Designing a minibinder for FlgN

The target is the flagella synthesis protein FlgN from Enterobacterales.

Target sequence: MNVESGALAPQDKHQLVKNLLAGITQDSESYHQLSQLLAKQRTAMIACRAQETEQINQQLMAYYAQLSASSRQRAAALRALNLPGDAQGMRFLISRLPQTLAATIGQRWQSLKQAAQTCQTLNERNGLLLTMQQEVMQSVLGDARETHDYLYSR

Starting binder: MKLKYSPASEELKKKAKEFLEKFMKENPNVIIVLKKSFVPKDKDGNLLPPEINGVKPVLAMTPKKGMSKEEFEEAQKEFPKKFEKVLDEQ

Here is the predicted structure of the unmutated complex.
């Protein structure tokens, strides 16, 4: 991204806004895919399919890396427009755009935030399930040691 | 939609423990163990957008030596059906 001290040409500013909108739209789709993976991971965890759980973790890592990079690119685009590289910059951008474009970007930005929140909720649910499984199994193993172990751990 | 998971209650943990003990008793050729698995987080400990913890054990089913593949596959199909009912009742 060009971060010159001078002003960007009008065509360059339009292209930056277009790219920013496309990135927000792509990120919303990525969060949808991530949500599907998180649901699949819960099923694998319940079924005690450790290899599948690990394979899904690798896919989750790829999406998290992609979304993190996209968030940095969004911040850089905002800074190239002389705005803060954060949510405040997004609010300023929307307030300064023509009404039709502001409405479009605003709607997609809200949709992205909602998709990210959904993923956070699903991820937290999987984390709680994992913690519960660990605590319960540790209790099962501890009781076996105390009462003469007939549960097999190999 | 039903109430989402909170940190597991003592009642839920008790029900899950009872289920696991019963299932293992009814399926003596199935071994359930904790296996280490990778749950990623970024290098700086920041998890954006969702938070992911580091390496954690997960439950894994393993057949004892001599257990048929058909018997093990049946146990693998039945376990999650029953376990999910325990989890969804909470």

Nothing here is measured in a lab: all structures and effects on binding are computed.

1. Problem: What does E21G/L59I/K65V do to affinity? Solution: It is predicted to lower it, so the starting design remains the reference. Binder Leu59 rests on target Cys48, Gln133 and Met137, Glu21 lies against target Val140, and Lys65 has no stable partner. The variant has no reliable pose. Glycine may loosen the first helix, but no replacement is tested alone.

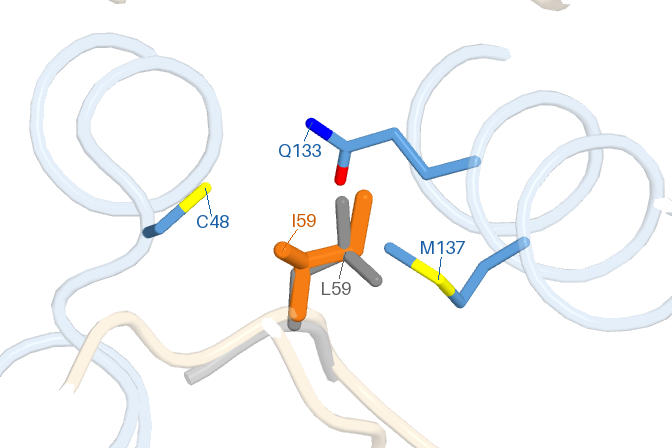
L59I near target Cys48, Gln133 and Met137, with the old side chain gray, the new one orange and target residues blue. These views use one predicted model apiece and draw its polar contacts as dashes; only those that persist from model to model count as bonds in the text.

2. Problem: Should K13E/L20S go forward? Solution: No; it is predicted to undermine binding. In the first helix, binder Lys13 forms a salt bridge with target Glu135, and Leu20 grazes target Val136. The variant cannot be placed with confidence. Glutamate would turn attraction into repulsion, while serine gives up hydrophobic bulk.

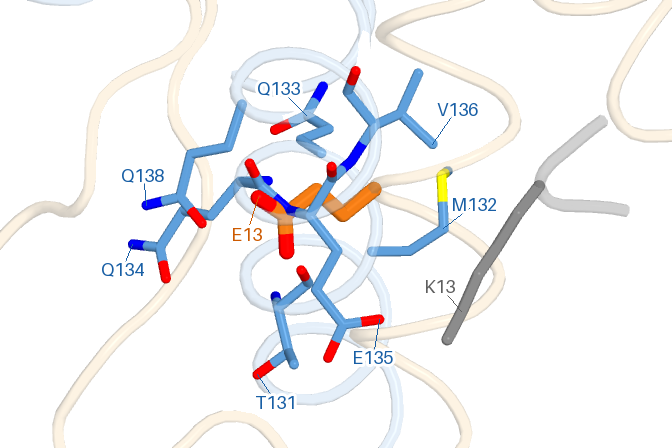
K13E, laid onto the earlier design's pose, near target Glu135 and Val136.

3. Problem: Would E84K/L87F be preferred over the reference? Solution: No, the reference is expected to bind better. In the binder's second helix, Glu84 and Leu87 both lean on target Ile46, with Leu87 also reaching Leu129. No dependable pose emerges. An aromatic ring may fit poorly here, and lysine brings positive charge near target Arg42.

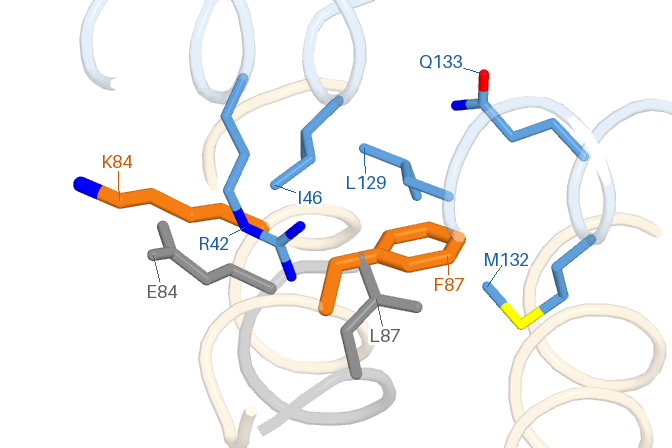
E84K/L87F near target Arg42, Ile46 and Leu129.

4. Problem: S37D/P50I/K65R would impair recognition of the target. True? Solution: True, according to the prediction. Binder Ser37 brushes target Glu54 and Asn57, loop residue Pro50 sits against target Tyr64, and Lys65 has no lasting contact. The variant's placement is uncertain, though aspartate beside target Glu54 could plausibly be repelled.

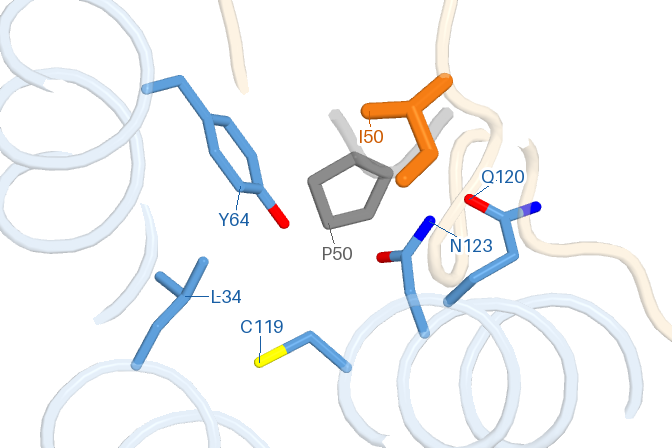
P50I, laid onto the earlier design's pose, near target Tyr64 and Asn123.

5. Problem: Is binding impaired by K41R/P49L? Solution: Not at all; it is predicted to improve, and this variant becomes the reference. Both are binder loop positions. Pro49 lies against target Leu67, whereas Leu49 meets Ser68. Arg41 just reaches target Asn123, where lysine had no steady partner. Leucine may let the loop settle more comfortably, but these small changes do not clearly explain the gain.

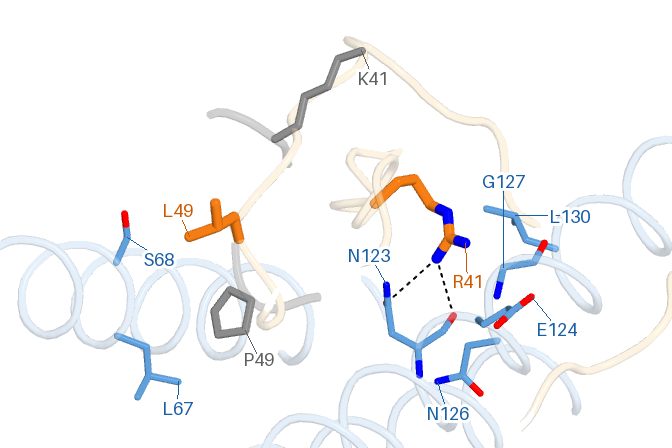
K41R/P49L near target Leu67, Ser68 and Asn123.

6. Problem: What does S37M/L59N do to affinity? Solution: It lowers predicted affinity sharply. In the reference's strands, Ser37 hydrogen-bonds to target Glu54 and Leu59 covers target Cys48, Gln133 and Met137. Methionine cannot make that bond, and asparagine is more polar than leucine. With no trustworthy pose, however, neither can be singled out.

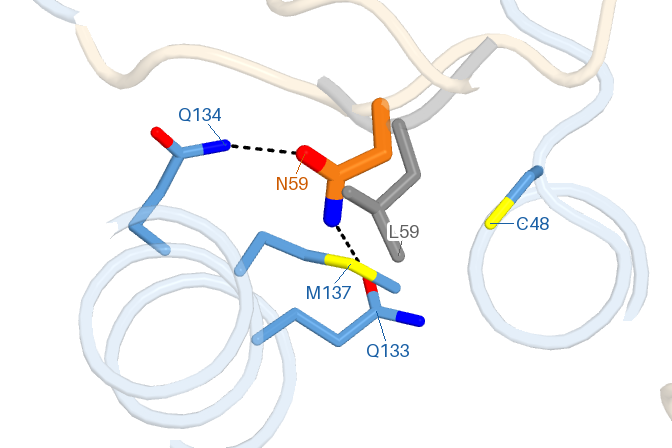
L59N near target Cys48, Gln133 and Met137.

7. Problem: Should S37M/E51P/P57Y go forward? Solution: Yes; it is predicted to boost binding and becomes the reference. Binder Met37 trades serine's hydrogen bond for packing on target Thr53 and Glu54. Tyr57 lies on target Gln134 as proline did, and position 51 stays without a steady partner. The pose shifts, and binder Phe38, Val39 and Pro40 lose contacts with target Met61, Leu130 and Tyr64, respectively. S37M also appears in round 6, so its value seems to depend on its company.

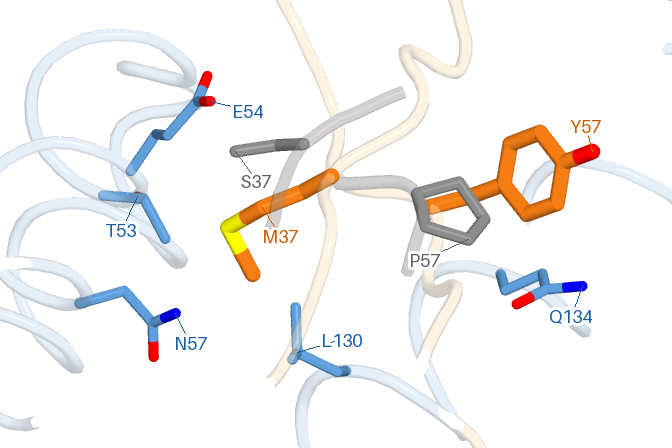
S37M/P57Y near target Thr53, Glu54 and Gln134.

8. Problem: Would L34N/L47T/P50Y be preferred over the reference? Solution: No, the reference is predicted to bind better. In the binder's first strand, Leu34 presses on target Gln134 and Met137, which Asn34 only skims. Thr47 gives up leucine's contact with target Gln120, while Tyr50 meets Gly127 instead of grazing Asn123. The shifted pose gains backbone hydrogen bonds but separates binder Met24 from target Met137. Lost hydrophobic packing may outweigh the gains.

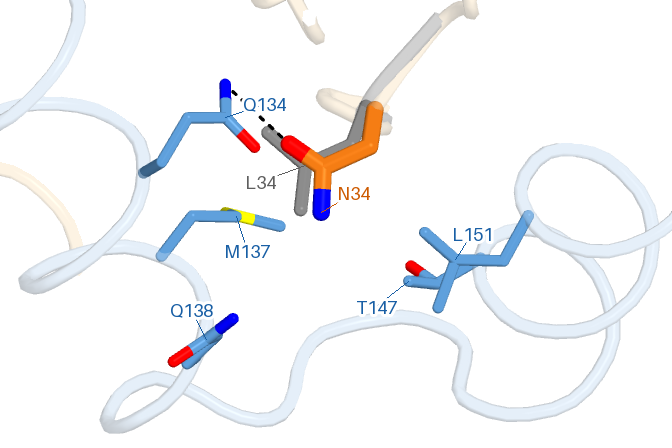
L34N near target Gln134, Met137 and Thr147.

9. Problem: K13S/P40F/L87Y would impair recognition. True? Solution: True, and the predicted loss is large. In the reference, binder Lys13 pairs with target Glu135, Pro40 rests on target Met61, and Leu87 fits against target Ile46 and Leu129. The variant finds no convincing pose. Losing the salt bridge or crowding position 87 with a ring would be consistent with rounds 2 and 3.

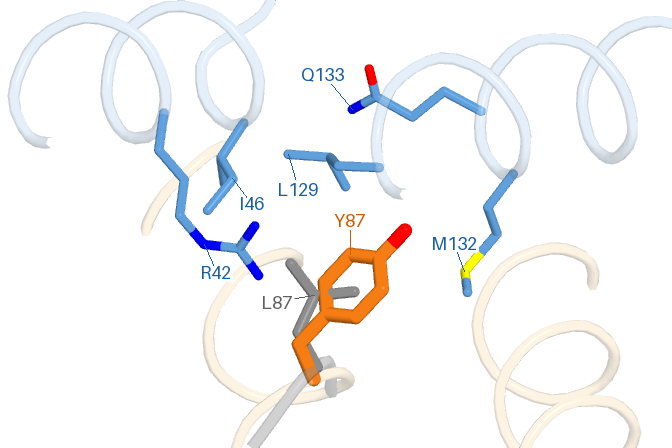
L87Y near target Arg42, Ile46 and Leu129.

10. Problem: Is binding impaired by L20S/P40F? Solution: Yes, severely, in the prediction. Binder Leu20 now sits on target Val140, and Pro40 on target Met61. The variant's pose is again unreliable. Serine would leave a hydrophobic surface uncovered, and phenylalanine could reshape the loop. Each appears in an earlier losing round, though never alone.

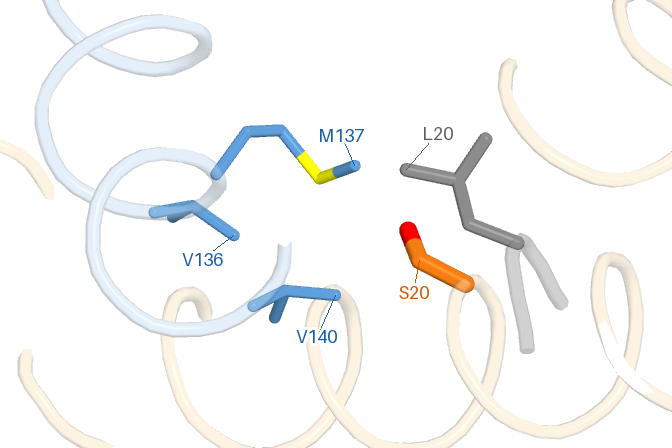
L20S near target Val136, Met137 and Val140.

11. Problem: What does V33G/P80A do to affinity? Solution: It is predicted to raise it, giving a new reference. Binder Val33 has no stable contact, and Gly33 only grazes target Met137. Ala80 keeps proline's packing on target Ile46 and Ala47, while binder Phe83 gains target Met132. Alanine suits a helix better than proline and may help seat this one, although V33G could also contribute.

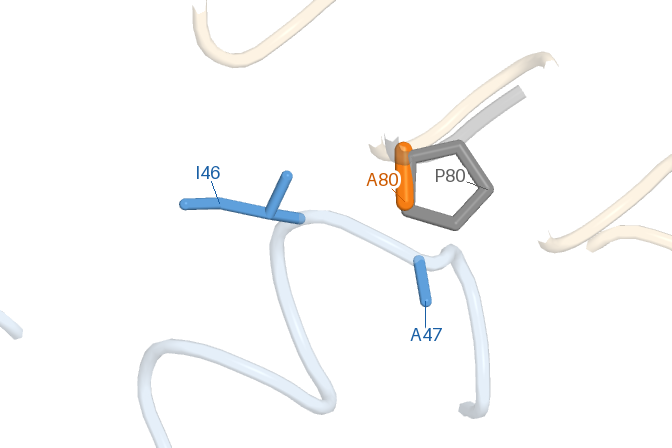
P80A near target Ile46 and Ala47.

12. Problem: Should K17R/L34S/K56N go forward? Solution: No; it is expected to weaken binding. Binder Arg17 stays on target Ser139 and Val140 but loses lysine's hydrogen bond to Ser139. Ser34 keeps target Met137 but drops Gln134, and Asn56 still meets target Leu130. As the pose shifts, binder Tyr5, Pro7 and Met24 lose packing, apparently more than new contacts from Lys13 and Tyr57 can repay.

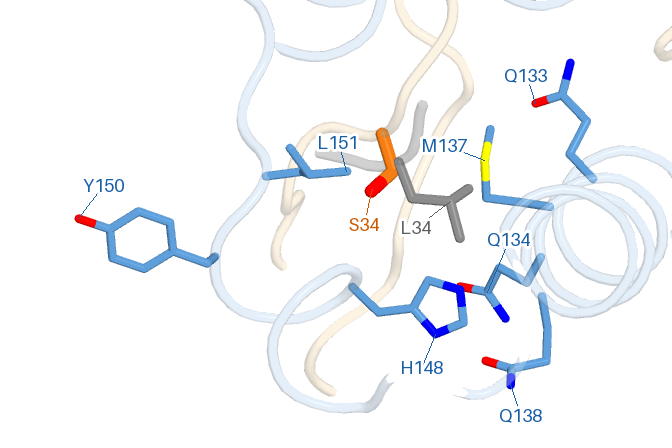
L34S near target Gln134 and Met137.

13. Problem: Would L20F/L87R be preferred over the reference? Solution: No, modelled binding favors the reference. Binder Phe20 adds target Met137 to leucine's contacts with Val136 and Val140, and binder Met61 gains target Cys48. Arg87, however, keeps target Leu129 while losing Ile46 and sits close to the like-charged Arg42. That makes L87R the likelier cause.

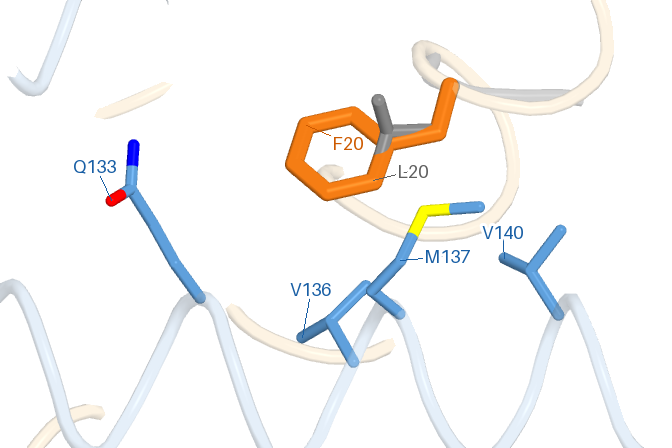
L20F near target Val136, Met137 and Val140.

14. Problem: P7M/L59T/A80G would impair recognition. True? Solution: Not true; predicted recognition stays about steady, and the reference stands. Binder Met7 and Gly80 only brush their predecessors' partners, target Leu128 and Ile46/Ala47. Thr59 retains just Cys48 of leucine's target contacts. Binder Tyr5 loses target Thr121, but Leu20 gains target Met137 and Phe79 gains target Ala47, which may compensate.

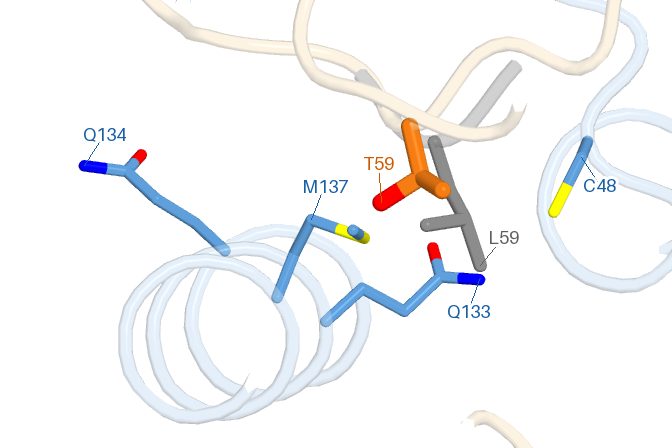
L59T near target Cys48, Gln133 and Met137.

15. Problem: Is binding impaired by L34P/D42Q/L59N? Solution: No, it is predicted to be enhanced, and the variant becomes the reference. Binder Pro34 keeps target Met137 and exchanges Gln134 for Leu141, offering a nonpolar surface that asparagine and serine lack. Gln42 lightly touches target Met61, Tyr64 and Ala65, where aspartate had no steady partner. Asn59 keeps only target Cys48, and binder Leu20 replaces Met24 against target Met137. Given round 6, L59N seems acceptable only in some settings.

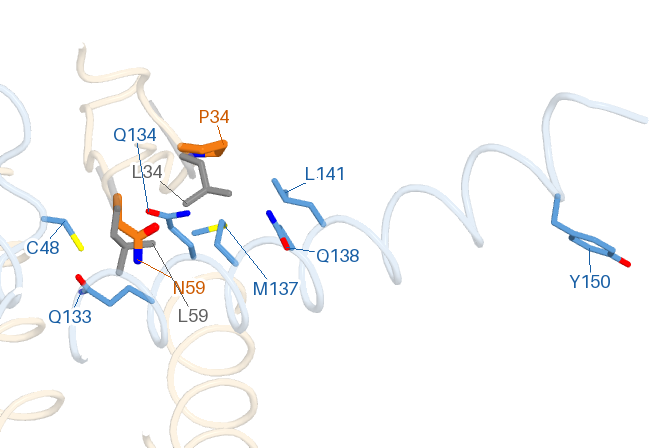
L34P/L59N near target Cys48, Met137 and Leu141.

The design from round 15 is the best overall. It carries V33G/L34P/S37M/K41R/D42Q/P49L/E51P/P57Y/L59N/P80A, has a confidently modelled interface, and is predicted to bind far better than the start.

Final binder: MKLKYSPASEELKKKAKEFLEKFMKENPNVIIGPKKMFVPRQKDGNLLLPPINGVKYVNAMTPKKGMSKEEFEEAQKEFAKKFEKVLDEQ

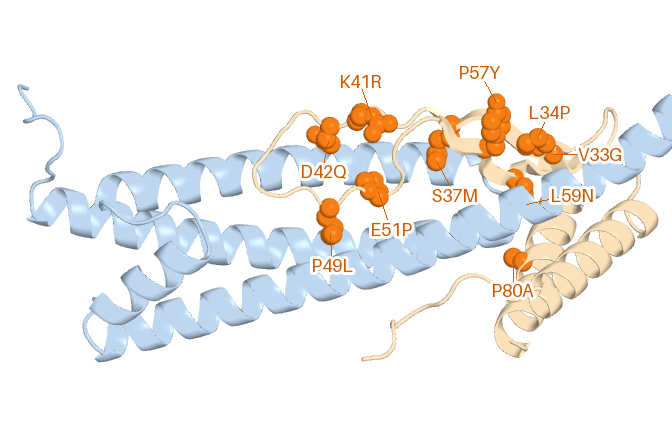
The final complex, with the target pale blue, the binder pale orange and side chains that differ from the start as orange spheres.

What does FlgN want from a binder? The predictions favor nonpolar cover for target Val136, Met137, Val140 and Leu141, supplied by binder Ala16, Leu20 and Pro34. Beside this patch, binder Lys13 and Lys17 pair with target Glu135 and Asp143. A second patch, target Ile46, Ala47, Cys48 and Leu129, takes binder Phe79, a small Ala80, Phe83 and an aliphatic Leu87, with acidic Glu84 facing target Arg42. Binder Tyr5, Met37, Leu49 and Tyr57 extend the packing to target Arg125, Glu54, Tyr64 and Gln134, respectively, while position 59 can be polar in the right setting.

The predictions disfavor designs that remove Lys13, put small polar residues at 20 or 34, place phenylalanine at 40, or bring an aromatic ring or positive charge to 87. Since every round combines replacements, these preferences remain inferences.